Reshaping a minibinder for an acyl-CoA thioesterase

The surface this binder covers, on an acyl-CoA thioesterase from Alphaproteobacteria, includes an exposed strand edge, the adjoining sheet and loops, and a nearby helix. Every structure and every effect on binding described here is computed, not measured.

Target sequence: MATFKVTRKIRFGQTDAAGITYYPRLVEMINDIVEDFFADVVKFSYKEMIVETDYGVPTVNLNVTFKRPAELEDYVDWYLNVTKIGRSSFTVEIEAKVGETDILSAIVTLAYIKGKGAIMKSHPLPTHVKNIMKDYMK

Starting binder, 85 residues: SSFFLVAKPNGNELAGPQDDDGNTVINANLSGLPPEIKQEAVREELEQADPDEQRRLLDAAEDFARAMGSEEELAFLARARARLQ

Predicted starting complex, target first:
């Protein structure tokens, strides 16, 4: 079992006047980590998936538990594991930490779809994508 | 989100529910997707969940559907709950 890890520094534009990360920016980073997983691990970047072909992985449900604030110039370690793999959907668990301090945890359920707008339909996850995701299951 | 705090994600000023440890929890079900896509994902999630997790998932989805006034989603969730029995 593997865990996907990236480290990101909190920058000025992501903070409030007190230097505390503005929480919608943390939520945006959750989405970024999923995007990075697809680009760097699955090798199926959003550009390839959405722009060059006609697929997508829209978020169906997002559950975030906020624990401690992250501050300007903190280095936040982001961890991603897969927890469920369906025919056309999957669930990931994401943890964010600064050193030993828990910043947040998130449970994200995504659908794999083909098409756009009103014509989008659920589509089976490609077998090779599921096989890669299985390596990251906990 | 309509109930986030501007400055601090530590939960003290958020309007959302808290877990047993007092941490603020935000749950969002995205409304921009066709209902059948969301419903299929819920079915797939329920297939992999134990009975306690199934109850929690359905209860949360019903609360959200009621807040949004979605009779179609409530009907789907009632059928999904009935299949688990």
């Amino acid at each position: 079992m593997a865990t996907f890890k990236v480290t990101r520094k909190i920058r000025f534009g992501q903070t409030d006047a007190a230097g505390i990360t503005y929480y919608p920016r943390l939520v945006e980073m959750i989405n970024d980590i999923v995007e990075d997983f697809f680009a760097d691990v699955v090798k199926f970047s959003y550009k390839e998936m959405i722009v060059e072909t006609d697929y997508g992985v829209p978020t169906v449900n997002l559950n975030v538990t906020f624990k401690r604030p992250a501050e300007l110039e903190d280095y936040v370690d982001w961890y991603l594991n897969v927890t469920k793999i369906g025919r056309s959907s999957f669930t990931v668990e994401i943890e964010a930490k600064v050193g030993e301090t828990d910043i947040l945890s998130a449970i994200v359920t995504l659908a794999y779809i083909k098409g756009k707008g009103a014509i989008m339909k659920s589509h089976p996850l490609p077998t090779h994508v599921k096989n890669i995701m299985k390596d990251y299951m906990k | 989100s309509s109930f986030f705090l501007v400055a601090k994600p530590n939960g003290n000023e958020l309007a959302g529910p808290q877990d047993d440890d007092g941490n603020t929890v935000i749950n969002a079900n995205l409304s921009g997707l066709p209902p059948e896509i969301k419903q299929e994902a819920v079915r797939e999630e329920l297939e992999q969940a134990d009975p306690d997790e199934q109850r929690r998932l359905l209860d949360a989805a019903e609360d959200f559907a009621r807040a949004m006034g979605s009779e179609e989603e409530l009907a789907f969730l009632a059928r999904a709950r009935a299949r688990l029995q």

The binder pairs its fourth strand with target residues Val60 to Phe66 and lays its first helix beside target residues Lys84 to Ser89. Each mutant is built on the baseline, the best design so far, and compared with it. Edited residues are always the binder's, and the partners they touch are the target's.

Leu5Tyr, Ala28Ser and Leu33Met come first. Leu5 grazes Tyr23, Ala28 hydrogen-bonds through its backbone to Asn61 and Leu62, and loop residue Leu33 rests on Pro58 and Val60. Are these edits expected to increase affinity?

Prediction: No, a decrease is expected. No reliable bound structure emerges, so contacts cannot explain the loss.

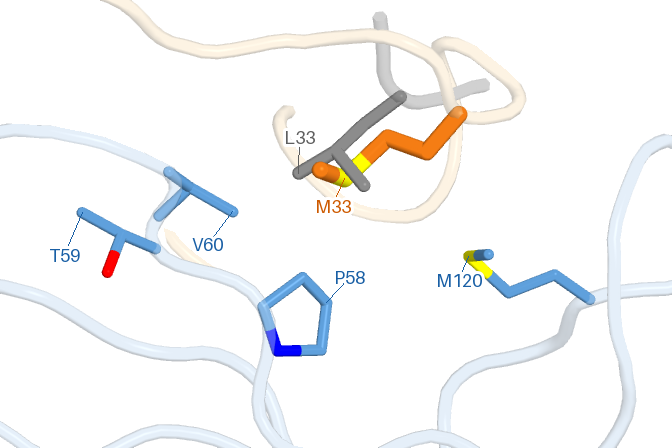
Leu33Met near Pro58 and Val60, with the old side chain gray, the new one orange and target residues blue. The close-ups each come from a single predicted structure, whose polar contacts are dashed; the text counts only contacts that most of the models share.

Leu14 lies against Tyr23 and Phe66, Pro34 against Met120, and Gln48 against Lys84 while bonding to the Ile85 backbone. How would you describe the impact of Leu14Asp, Pro34Leu and Gln48Glu?

Prediction: Strongly negative, most likely. The pose is uncertain, but putting a charge against aromatic rings may contribute.

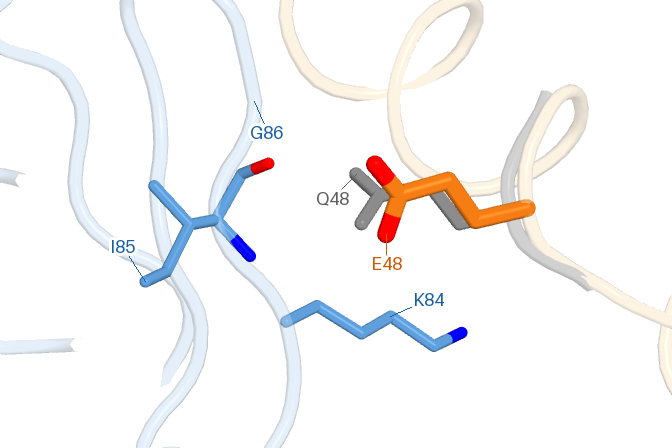
Gln48Glu beside Lys84, Ile85 and Gly86.

Leu5 brushes Tyr23, Ala7 has no steady partner, and helix residue Glu44 hydrogen-bonds to backbone and serine side chains along Arg87, Ser88 and Ser89. Do Leu5Val, Ala7Arg and Glu44Ser represent an improvement?

Prediction: No, a large regression, without a dependable pose. Serine is probably too short to replace the glutamate's bonds.

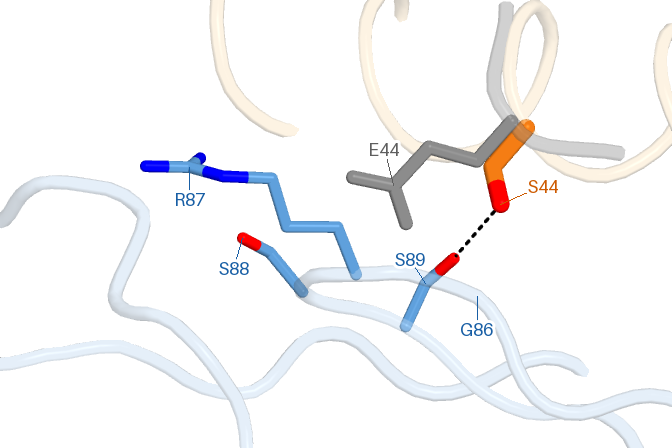
Glu44Ser beside the target's Gly86 to Ser89.

On the pairing strand, Asn29 skims Val60 and Asn61, while Leu30 touches Thr59 and shares a backbone bond with Val60. Ser70 has no steady contact. Is the binder worse after Asn29Gln, Leu30Pro and Ser70Asp?

Prediction: No, it binds better, and this mutant becomes the baseline. The longer Gln29 hydrogen-bonds to Asn61, and binder Glu44 gains a salt bridge to Arg87. Pro30 keeps Thr59 but gives up the backbone bond, perhaps offsetting that with rigidity. Asp70 remains unengaged.

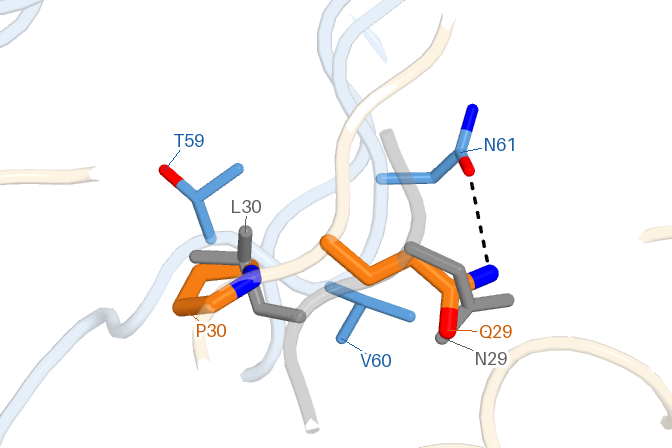
Leu30Pro and Asn29Gln beside Thr59, Val60 and Asn61.

Leu14 contacts Tyr23 and Phe66, and helix residue Glu40 forms a salt bridge with Arg87. Would Leu14Val and Glu40Leu leave the binder binding any differently?

Prediction: Yes, far more weakly. Val14 keeps both partners and Leu40 meets Ser122, but Arg87 loses its bridges to binder positions 40 and 44, a plausible cause.

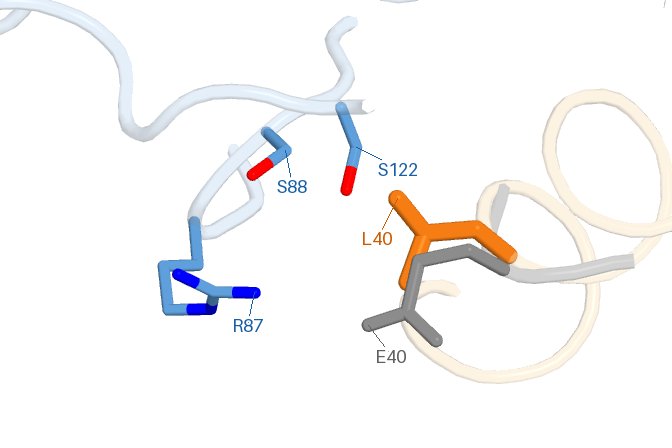
Glu40Leu near Arg87, Ser88 and Ser122.

Asn12, on the second strand, bonds to Asp16 and touches Tyr22. Ile26 pairs with the Val64 backbone and nestles against Val64 and Phe66. Up, down or flat: binding after Asn12Phe and Ile26Val?

Prediction: Flat, so the baseline stays. Phe12 finds no steady partner, while Val26 retains the pairing and Phe66, which may be enough.

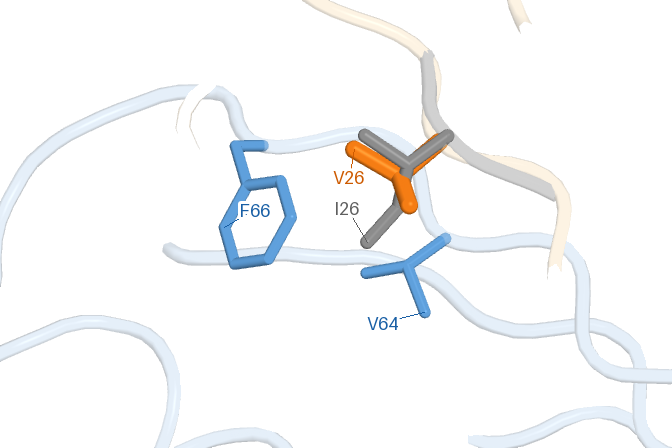
Ile26Val beside Val64 and Phe66.

Glu13 grazes Tyr23 and Glu53 grazes Lys84. Glu44 grips Arg87 to Ser89, and Glu45 bonds to Lys84 and Thr109. Are Glu13Asn, Glu44Tyr, Glu45Arg and Glu53Leu expected to increase affinity?

Prediction: No, a large decrease is expected, and docking becomes uncertain. Stripping acids from beside the target's Lys84 and Arg87 plausibly spoils the charge match.

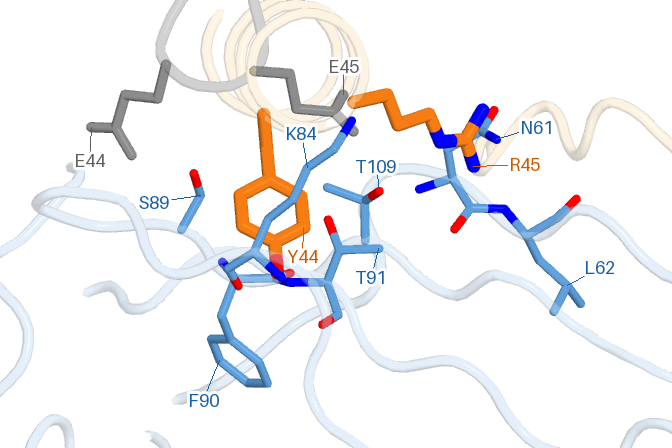
Glu44Tyr and Glu45Arg in an overlay, near Lys84, Ser89, Thr91 and Thr109.

Asn23 leans on Thr65 and Lys67, and Ala28 pairs with the Leu62 backbone. What impact would Asn23Ser and Ala28Gly have?

Prediction: Negative, most likely. Ser23 only skims its neighbours. Gly28 keeps the pairing, but glycine's flexibility may loosen the strand.

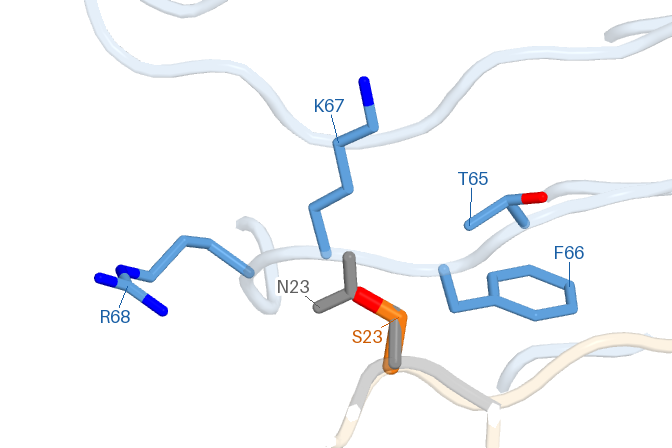
Asn23Ser near Thr65, Phe66 and Lys67.

Phe3 has no steady partner, and Thr24 pairs with the Phe66 backbone. Are Phe3Ser and Thr24Ile an improvement?

Prediction: No, binding is neither better nor worse, and neither edit is kept. Ser3 stays unengaged, and Ile24 preserves a bond that needs only backbone atoms.

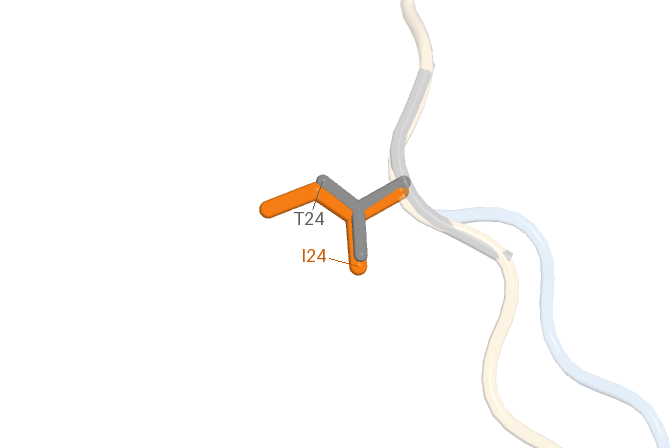
Thr24Ile, with no target residue close enough to draw.

Leu5 rests on Tyr23, Asn27 lightly touches Asn61 to Asn63, and helix residue Ala41 sits against Val60. Is the binder worse after Leu5Trp, Asn27Gln and Ala41Ser?

Prediction: Yes, it binds much worse, with no convincing pose. The tryptophan's bulk or a hydroxyl against nonpolar Val60 could be responsible.

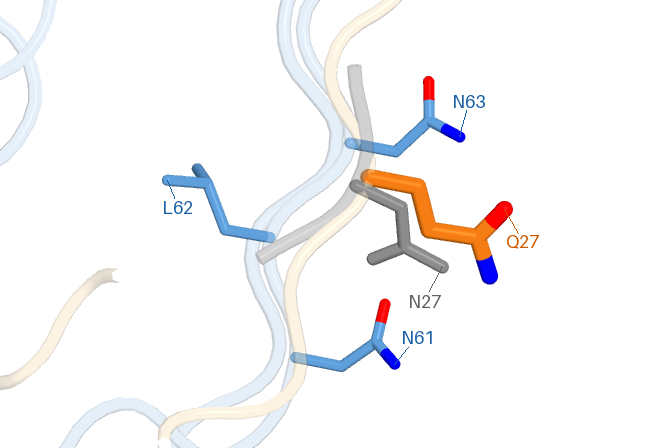
Asn27Gln beside Asn61, Leu62 and Asn63.

Thr24 pairs with Phe66, Val25 touches Thr65, and Glu40 bridges to Arg87. Would Thr24Tyr, Val25Gln and Glu40Ser change binding?

Prediction: Yes, it becomes weaker. The strand contacts survive, but Ser40 merely brushes Ser122, and binder Glu44 loses its Arg87 bridge and a bond to Ser88. The echo of Glu40Leu suggests that the acid matters.

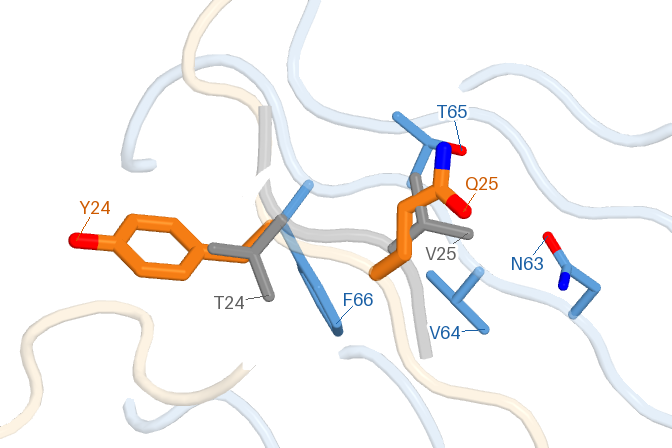
Thr24Tyr and Val25Gln along the target's Asn63 to Phe66.

Gln29 bonds to Asn61, Pro30 touches Thr59, and Pro34 touches Met120. Up, down or flat after Gln29Leu, Pro30Phe and Pro34Ser?

Prediction: Sharply down, with no trustworthy pose. Leucine cannot make the side-chain hydrogen bond, and losing the prolines may slacken the path from strand to helix.

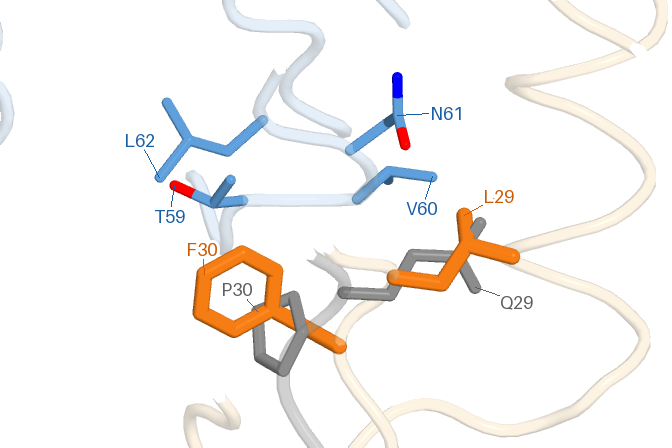
Pro30Phe and Gln29Leu near Thr59, Val60 and Asn61.

Ala28 pairs with Leu62, Gln29 bonds to Asn61, and Ala41 meets Val60. Are Ala28Ile, Gln29Trp and Ala41Asn expected to raise affinity?

Prediction: No, a steep drop is expected. The complex is poorly defined, but each edit adds bulk, so crowding is plausible.

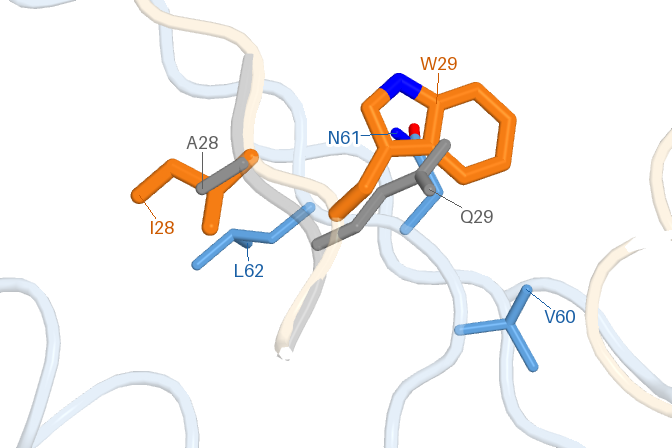
Ala28Ile and Gln29Trp beside Val60, Asn61 and Leu62.

Phe3 lacks a steady contact, whereas Glu44 holds Arg87 to Ser89 through hydrogen bonds and a salt bridge. How would you describe the impact of Phe3Tyr and Glu44Gln?

Prediction: Very negative, most likely, and the pose is unsettled. Since position 3 tolerated serine, suspicion falls on Gln44, which has glutamate's length but lacks its charge and trades an accepting oxygen for a donor group.

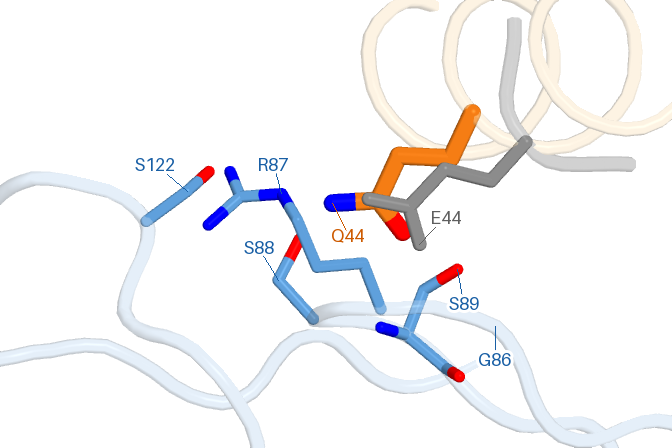
Glu44Gln in an overlay, near Arg87, Ser88 and Ser89.

Phe4 and Ala7 have no steady partners. Asn12 contacts Asp16 and Tyr22, and Leu14 contacts Tyr23 and Phe66. Do Phe4Glu, Ala7Gly, Asn12Tyr and Leu14Tyr improve binding?

Prediction: Yes, an improvement, giving a new baseline. Tyr12 switches to Thr59, packing and hydrogen-bonding there, while Tyr14 grazes Tyr23 and Val27. Glu4 and Gly7 stay unengaged. Tyr12's hydroxyl, which Phe12 lacked, may help, though no edit is tested alone.

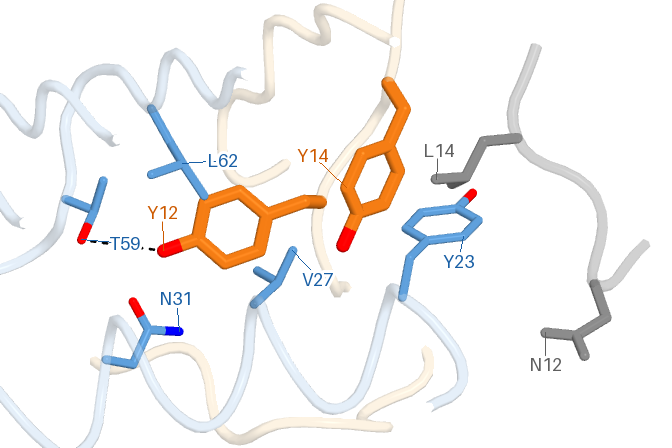
Asn12Tyr and Leu14Tyr in an overlay, near Tyr23, Val27, Asn31 and Thr59.

Val6 has no steady contact, Glu45 bonds to Thr109, and Gln48 skims Lys84 to Gly86. Is the binder worse after Val6Leu, Glu45Gln and Gln48Leu?

Prediction: No, it binds about the same, and the baseline stands. Leu6 stays free, Leu48 lies against Lys84, and Gln45 bonds to Ser89 and Thr91, apparently an even trade.

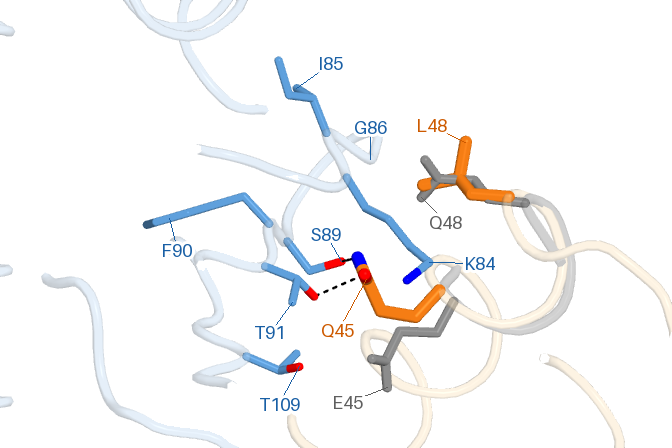
Glu45Gln and Gln48Leu near Lys84, Ser89, Thr91 and Thr109.

Neither Val6, on the first strand, nor Phe64, on the second helix, steadily touches the target. Would Val6Ile and Phe64Tyr make any difference?

Prediction: Yes, binding is stronger, and both edits are kept. Ile6 just reaches Tyr23, Tyr64 remains unengaged, and binder Asn10 gains a hydrogen bond to Glu28. The benefit may be indirect, through how the binder's strands settle.

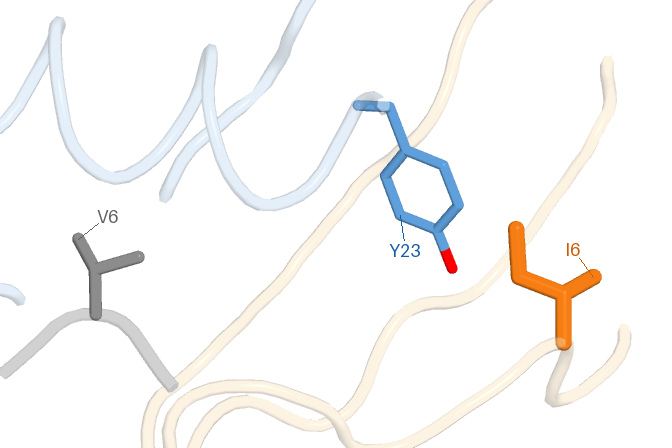
Val6Ile in an overlay, beside Tyr23.

Pro9, on the first strand, rests on Pro24, while Glu13 and Ala60 have no steady partners. Up, down or flat after Pro9Val, Glu13Asp and Ala60Ile?

Prediction: Up, and this mutant becomes the baseline. Val9 keeps Pro24, Ile60 brushes Asn63, and Asp13 stays free. Binder Ile6 now settles against Tyr23 and binder Tyr14 against Pro24, suggesting a closer fit to the target helix.

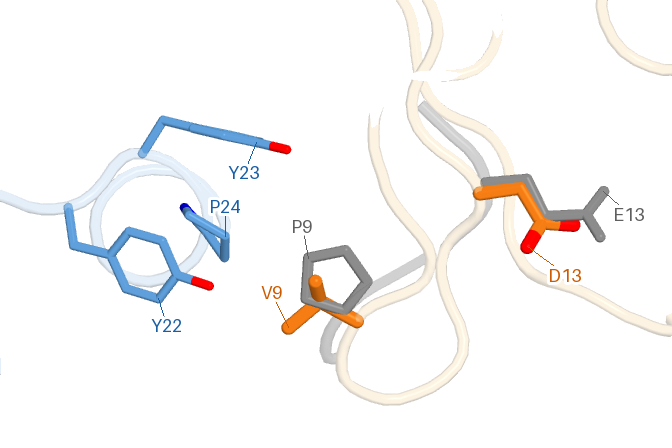
Pro9Val and Glu13Asp near Tyr22, Tyr23 and Pro24.

Ala28 both pairs with and presses against Leu62, and Ala41 sits on Val60. Are Ala28Asn and Ala41Asn expected to increase affinity?

Prediction: No, a large decrease is expected, with no credible pose. Larger, polar amides probably fit poorly against these nonpolar partners.

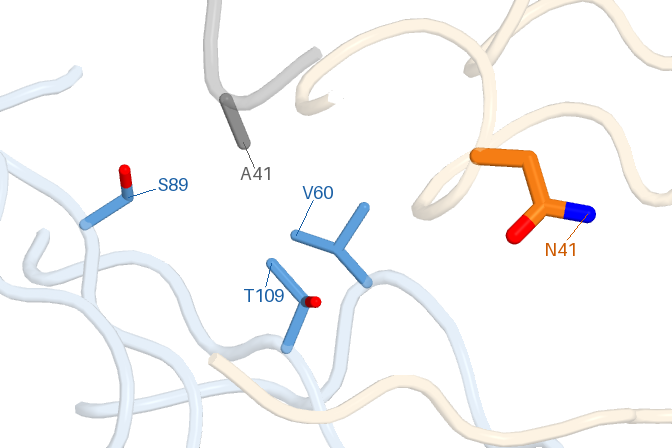
Ala41Asn in an overlay, near Val60, Ser89 and Thr109.

The best design is the baseline completed by Pro9Val, Glu13Asp and Ala60Ile. It also carries Phe4Glu, Val6Ile, Ala7Gly, Asn12Tyr, Leu14Tyr, Asn29Gln, Leu30Pro, Phe64Tyr and Ser70Asp. It is predicted to bind far better than the starting binder, with a confidently modelled interface.

Final binder: SSFELIGKVNGYDYAGPQDDDGNTVINAQPSGLPPEIKQEAVREELEQADPDEQRRLLDIAEDYARAMGDEEELAFLARARARLQ

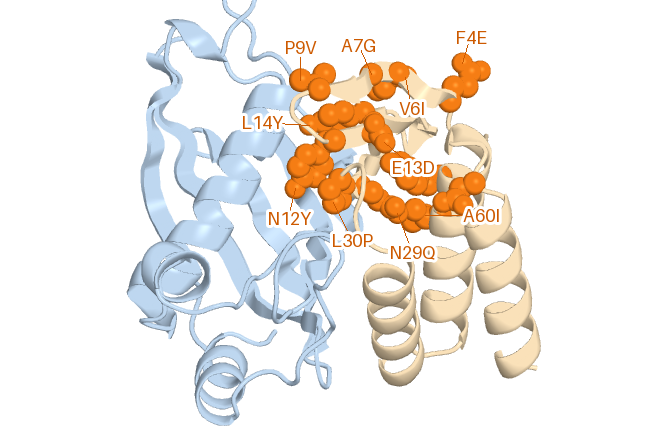
The final complex, with the target pale blue, the binder pale orange and side chains that differ from the start as orange spheres.

What does this target want? The predictions favor backbone pairing from binder positions 24, 26 and 28 to target Phe66, Val64 and Leu62, followed by a glutamine at 29 bonding to Asn61 and a proline at 30. They favor alanine at binder positions 28 and 41, and nonpolar Leu33, Pro34 and Ile37 over the target's Pro58, Val60, Ile113 and Met120. Against the target helix around Tyr23, they favor branched nonpolar side chains at binder positions 6 and 9 and tyrosine at 14, with another tyrosine at 12 reaching Asn31 and Thr59.

They also favor binder Glu44 hydrogen-bonding along target Arg87 to Ser89, and keeping Glu40, although neither shows a salt bridge in the final model. What they discourage is removing either acid or replacing either alanine: every mutant that does so is predicted to bind worse, though always with other edits alongside.